# Fitting a minibinder to a DUF1289 protein

How do you hold on to a surface that is greasy and charged at once? The site on this DUF1289 domain-containing protein from Gammaproteobacteria mixed hydrophobic helical patches with lysines, arginines and glutamates, beside a loop with exposed backbone. A binder had to cover the nonpolar parts without stranding the polar ones. All structures and binding outcomes here came from computation, not measurement.

The target sequence: MADQSASKGSTGRRAEHFLRPKPRSTPCVGICSTSHGDYVCRGCKRFFNEVRDWQSFEPDQRELVLNRLAQLKRDSIQAVVNVGDAQVLCRQTEAFVPAEAAGDMALRIYEALGRCNGDYEGWGLQPPVDVRGFEDPIEVLKTIETFFYDASRNKFEQIYKIRPR

The starting minibinder, 80 residues long and our initial baseline: GIEELVEEVKELVQEEYKEDGIEVEEEDGSQEIENNFYAIQFFVYDKKENAYYPLNLEVYVSDDGIEFEVFESSSYDFFQ

In silico complex, binder last:
Amino acid sequence: MADQSASKGSTGRRAEHFLRPKPRSTPCVGICSTSHGDYVCRGCKRFFNEVRDWQSFEPDQRELVLNRLAQLKRDSIQAVVNVGDAQVLCRQTEAFVPAEAAGDMALRIYEALGRCNGDYEGWGLQPPVDVRGFEDPIEVLKTIETFFYDASRNKFEQIYKIRPR
Amino acid sequence: GIEELVEEVKELVQEEYKEDGIEVEEEDGSQEIENNFYAIQFFVYDKKENAYYPLNLEVYVSDDGIEFEVFESSSYDFFQ
Repeated sequence: MADQSASKGSTGRRAEHFLRPKPRSTPCVGICSTSHGDYVCRGCKRFFNEVRDWQSFEPDQRELVLNRLAQLKRDSIQAVVNVGDAQVLCRQTEAFVPAEAAGDMALRIYEALGRCNGDYEGWGLQPPVDVRGFEDPIEVLKTIETFFYDASRNKFEQIYKIRPR
Repeated sequence: GIEELVEEVKELVQEEYKEDGIEVEEEDGSQEIENNFYAIQFFVYDKKENAYYPLNLEVYVSDDGIEFEVFESSSYDFFQ
């Protein structure tokens, strides 16, 4: 078990893998939990079966899941927060973005959002005035989380459910 | 119920990361994934990073108490 092996705070969020002490034998929880209306984790946005079975996945399987989540998150960030001045954004976020991710504008927006404390233009962002209470960074983060959850739920339904008729 | 668990986990998280400068600001989502296994999200302020971000927890409840682990879904980690 890699309980806190991903480190704490922001530094503990890179390339993490938490080893679970034990896998479950065989649950049908993933199917049954959809009967309760939820099949996507509201926090990490993984599908419930992915959360439960994470420790038993091969590294390539985990990478596929993480890549899916990253793209859904990028799309959700950019749906809520727009760039105002890209040069300012890049300059203000340079210390928080590694060189290999320098072109990821959603990542830069997210790093700026968490730090701007309502000074959106000072960080190169357009103020997200459509978000009620946008002066509070948590309200904007919550809105991104809602978009991300909905995007993941829609992805689950696209993959695993028959379209309604 | 789960509301009581969330409050207990909040206290555990605040104590566990006290020296890391992590302050729990509010809870935004809690779910039972399966029996005795929960997902809980807090929004935190990180004093060392001067940043707000979500902290995603996997929580296990047993006769011995409550254990939690952090799962990170940061898009940055996907580029490593």

## The second helix and the sheet's edge

We began with Y to W at binder position 76, where tyrosine rested on target P98. Computed binding stayed about level. Tryptophan reached a helical patch including target A70, I77 and L107, but the pose shifted and binder F78 and F79 lost contacts, perhaps cancelling the gain.

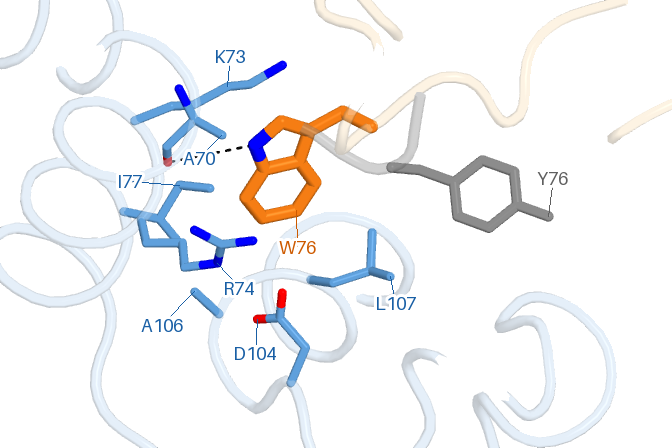
Y to W at position 76 near target A70, I77 and L107, with the old side chain gray, the new one orange and target residues blue. Only one of the repeated predictions is pictured each time, with dashes for its possible hydrogen bonds; the text follows the consensus of the predictions, so the two can differ.

Next came N to D at position 50, which only grazed target G114 and R115. There was no real change in computed binding. Aspartate remained just as peripheral, forming no salt bridge with the arginine.

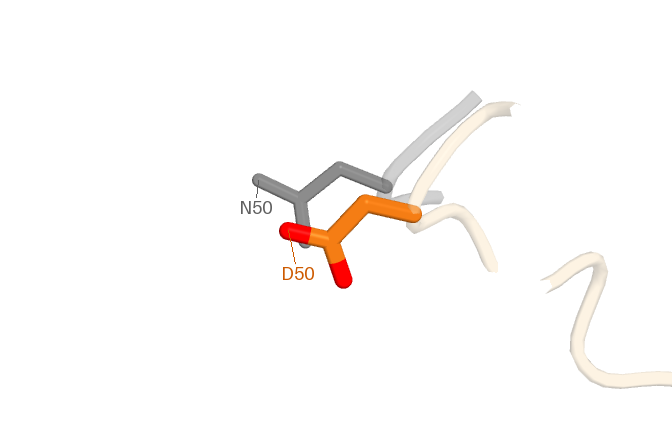
N to D at position 50, with no target residue near enough to draw.

One candidate paired Y to F at position 52 with Y to V at position 76. Binder Y52 lay against target P137 and I138 and made a backbone hydrogen bond with G114, while binder Y76 touched target P98. Computed binding held steady. Phenylalanine kept the backbone bond and I138, and valine found target L107, so neither hydroxyl seemed essential.

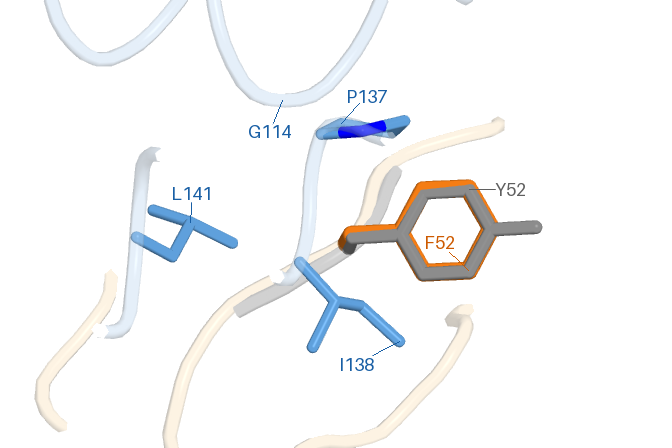
Y to F at position 52, beside target G114, P137, I138 and L141.

Binder E49 held target R115 through a salt bridge and a backbone hydrogen bond. With E to Q at position 49, computed binding was much the same. Glutamine kept the backbone bond and replaced the bridge with a hydrogen bond, suggesting that the charge was dispensable.

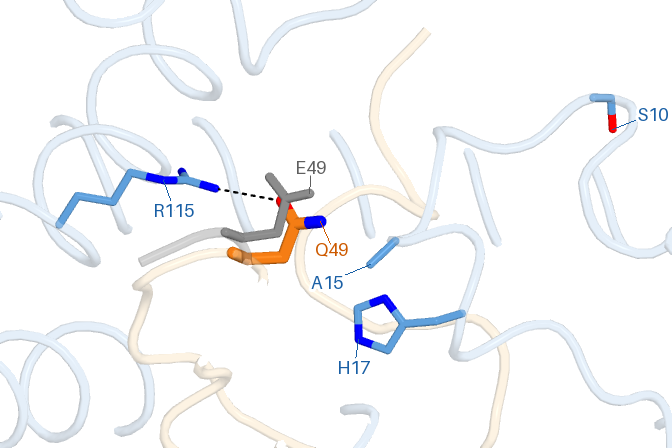
E to Q at position 49, with target H17 and R115.

## The face of the sheet

Now consider F to Y at position 43, whose ring sat among target I138, L141, K142 and E145. Computed binding went up, and this candidate became the baseline. Tyrosine touched the same residues. A ring with a polar tip plausibly suited this partly charged patch, but no new hydrogen bond appeared, so the contacts left the gain unexplained.

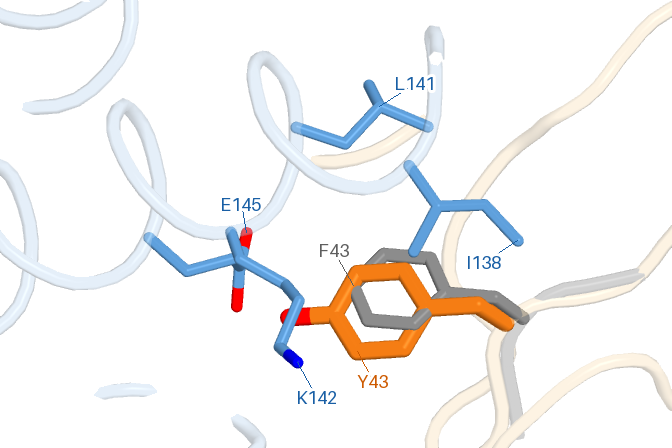
F to Y at position 43, among target I138, L141, K142 and E145.

The following mutation was I to Q at position 66, whose backbone hydrogen-bonded to target G12. Down went computed binding. Glutamine made no lasting contact, and binder F71 came away from target C44, R46 and W54. Branched, hydrophobic isoleucine favors strands, so it may have supported the sheet's shape.

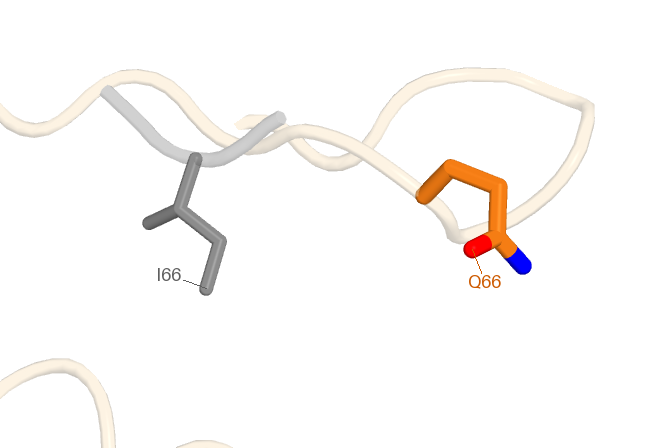
I to Q at position 66, with the old binder overlaid on the new pose and no target residue near enough to draw.

Y to W at position 60 replaced a ring with no regular target partner. Computed binding hardly moved. Tryptophan found no partner either, so its extra surface apparently went unused.

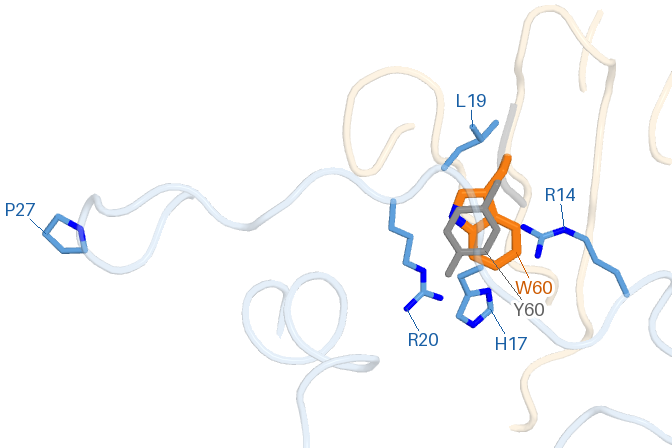
Y to W at position 60, with target H17, L19 and R20.

Binder S62 likewise stood clear of the target. S to T at position 62 left computed binding about where it was, and the added methyl group made no consistent contact.

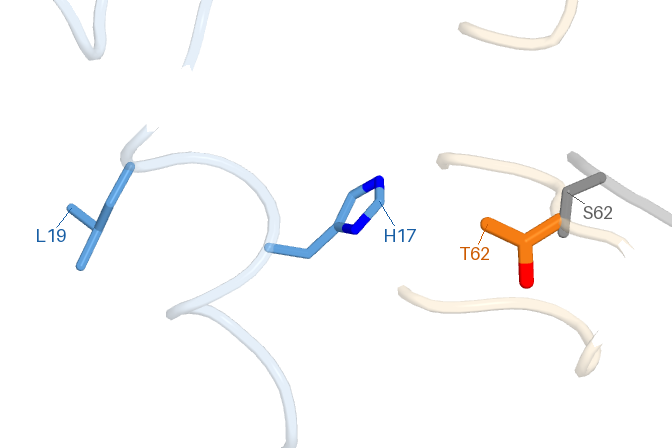
S to T at position 62, with target H17 and L19.

## The margins of the interface

G to E at position 65 put a charged side chain on another residue without stable target contacts. Computed binding was essentially unchanged. Glutamate merely brushed target L19, which offered its charge nothing.

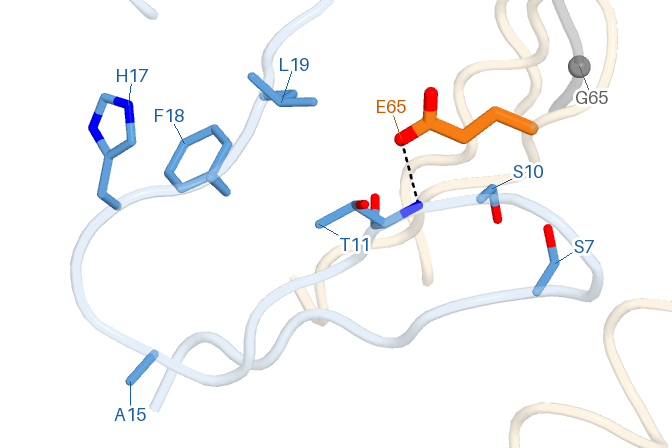
G to E at position 65, near target H17, F18 and L19.

In the binder's first helix, E to A at position 16 removed a charge that had no settled target partner. Computed binding stayed flat. Alanine suits helices, but it too lay outside the interface.

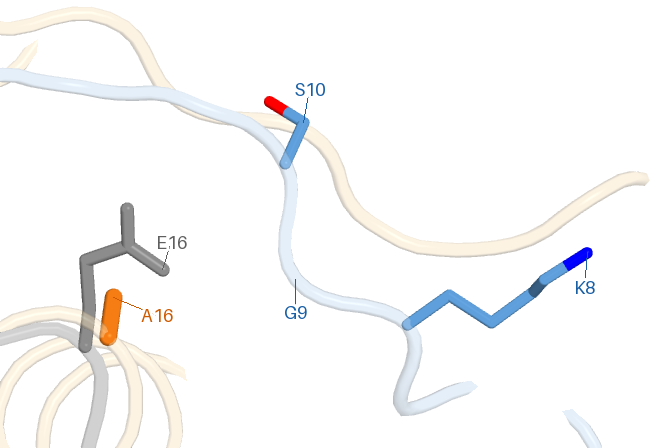
E to A at position 16, with target K8, G9 and S10.

## The later strands and their neighboring loop

Another candidate combined Y to R at position 53 with P to A at position 54. The tyrosine had skimmed target L141, and the proline had pressed against it. Together they made little difference to computed binding. Alanine touched target E145, while arginine approached the like charge of target R115; their separate effects were unknown.

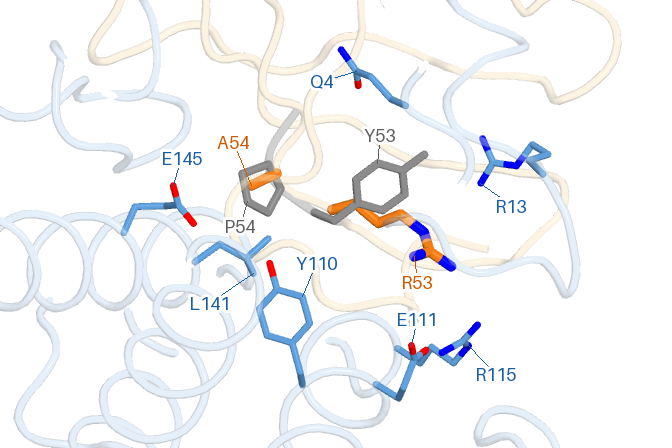
Y to R at position 53 and P to A at position 54, near target R115, L141 and E145.

F to L at position 71 shrank a side chain lying against target C44, R46 and W54. Computed binding remained comparable. Leucine touched target G43 and C44, suggesting that a smaller hydrophobic group could serve here.

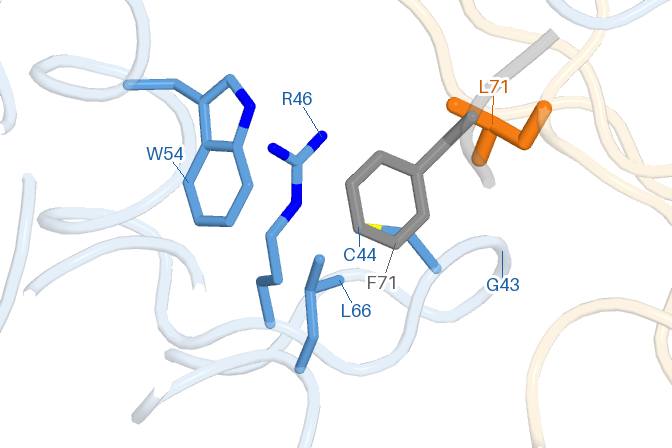
F to L at position 71, beside target G43, C44, R46 and W54.

Y to W at position 60 returned alongside S to P at position 73, neither old residue having a firm target contact. Computed binding showed no clear movement. Tryptophan met target P21 and proline met target C44, but these additions apparently counted for little.

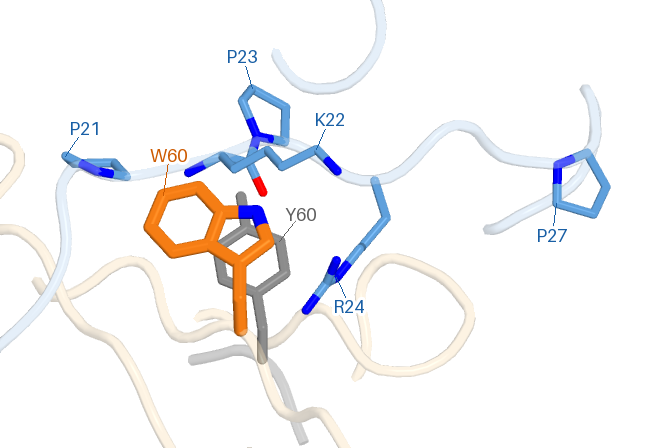
Y to W at position 60, near target P21, P23 and R24.

Then came A to P at position 51 with V to A at position 70. The alanine lay against target R115, and the valine had no persistent target contact. Computed binding fell sharply, and no reliable pose emerged. Proline lacks a backbone NH and may have distorted the strand beside binder Y52, or trimming valine may have weakened the fold. The pair did not reveal which.

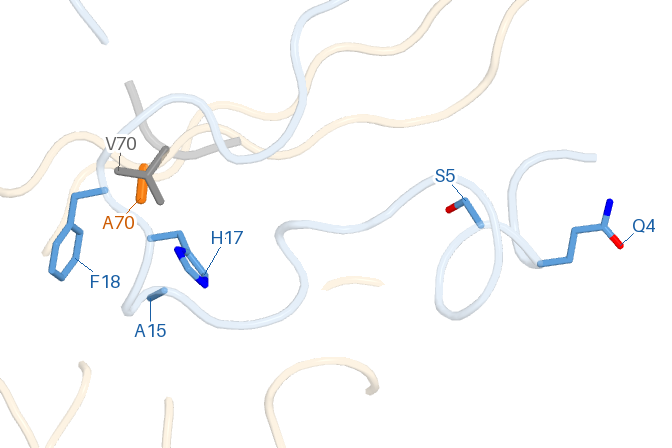
V to A at position 70, with target A15, H17 and F18.

E to D at position 67 shortened a side chain that leaned on target L19. Computed binding was roughly unaltered. Aspartate touched target R13 instead, without a salt bridge, which looked like an even trade.

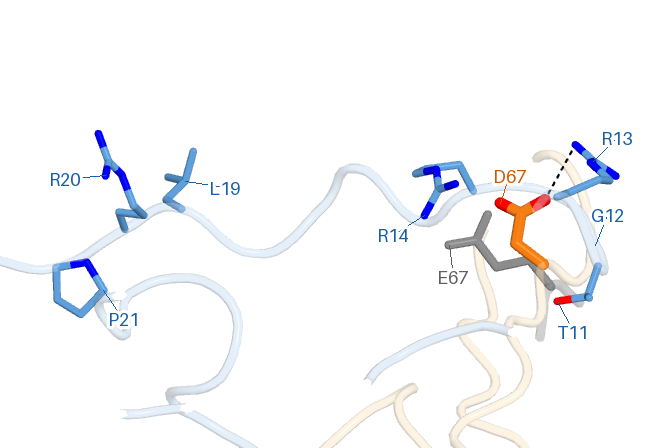
E to D at position 67, with target R13 and L19.

## The cysteine loop and the helical patches

A to V at position 39 arrived with Y to W at position 60. The alanine had only just reached target C41, and the tyrosine had no regular partner. Computed binding rose, and both mutations entered the baseline. Valine nestled against target C41 and G43, binder G29 gained a backbone hydrogen bond with target G43, and tryptophan grazed target Q55. Since tryptophan alone had changed little, a snugger fit from valine was the likelier cause, though valine was never tested by itself.

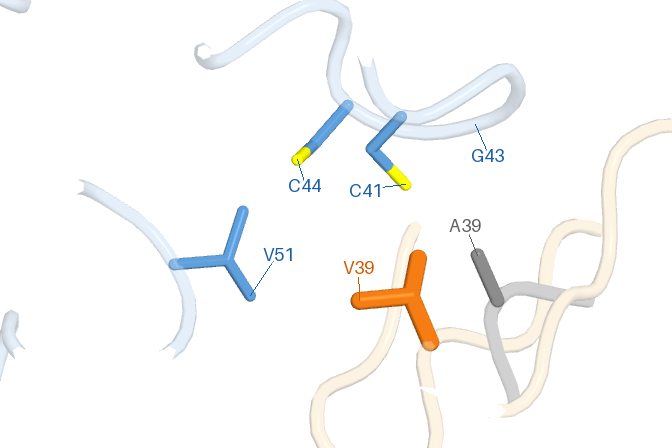
A to V at position 39, beside target C41, G43, C44 and V51.

E to R at position 49 reversed the charge of the residue that was salt-bridged and backbone-bonded to target R115. Computed binding stayed near the baseline. Arginine kept the backbone bond and bridged to target E111, perhaps offsetting repulsion from R115. Negative, neutral and positive side chains had all been tolerated here.

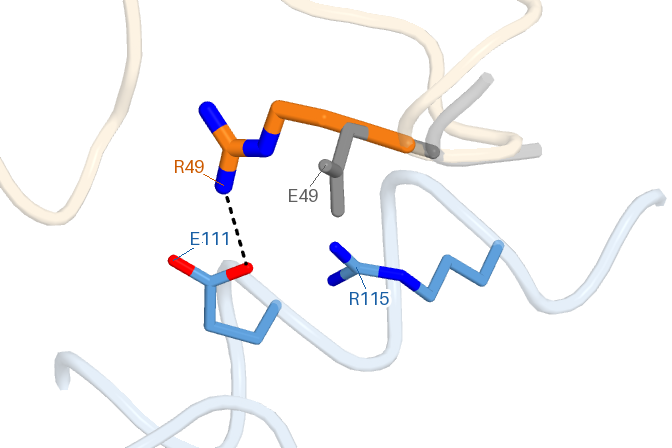
E to R at position 49, with target E111 and R115.

S to P at position 73 also came with Y to F at position 76. The serine had no steady partner, and the tyrosine now touched target P98 and L107. Computed binding neither rose nor fell appreciably. Proline met target C44, and phenylalanine settled among target I77, L107 and Y110. Losses elsewhere, including binder E72's salt bridge to target K73, may have balanced this.

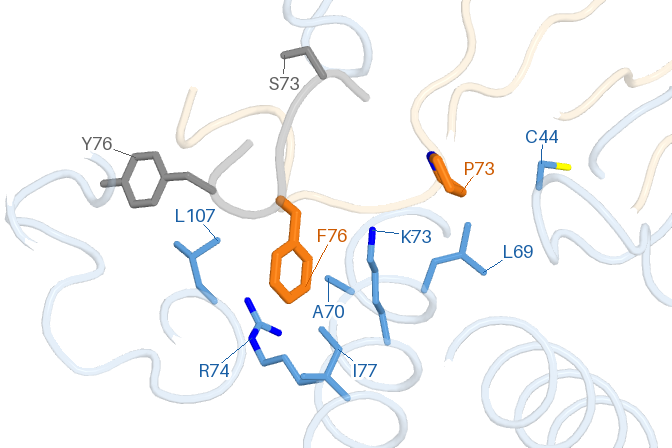
Y to F at position 76 and S to P at position 73, near target C44, K73, I77 and L107.

## The interface as a whole

The best design carried three mutations: A to V at position 39, F to Y at position 43 and Y to W at position 60. Its computed binding was far above the start, with a confidently predicted interface.

Its sequence: GIEELVEEVKELVQEEYKEDGIEVEEEDGSQEIENNFYVIQFYVYDKKENAYYPLNLEVWVSDDGIEFEVFESSSYDFFQ

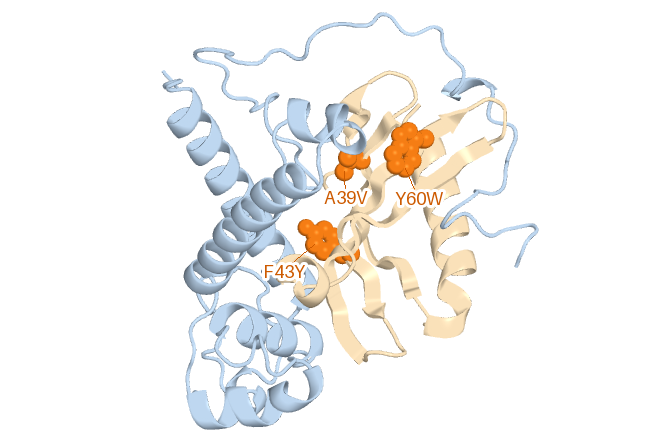
The final complex, with the target pale blue, the binder pale orange and side chains that differ from the start as orange spheres.

So what did this target want? The predictions favored tyrosine at binder position 43, against target I138, L141, K142 and E145, and probably a compact, branched hydrophobe at position 39, against target C41 and G43. Backbone hydrogen bonds secured both regions, with binder G29 and N56 engaging target G43, and binder Y52 engaging target G114. Hydrophobic side chains at binder positions 71, 76, 78 and 79 covered further surface, with some freedom of size at 71 and 76. Binder E26 and E58 paired with target K142 and R46, while charge at position 49 mattered little.

The predictions argued against glutamine in place of binder I66, and against combining proline at position 51 with alanine at position 70. They favored preserving the sheet and refining its fit, with little reward for extra contacts at the margins.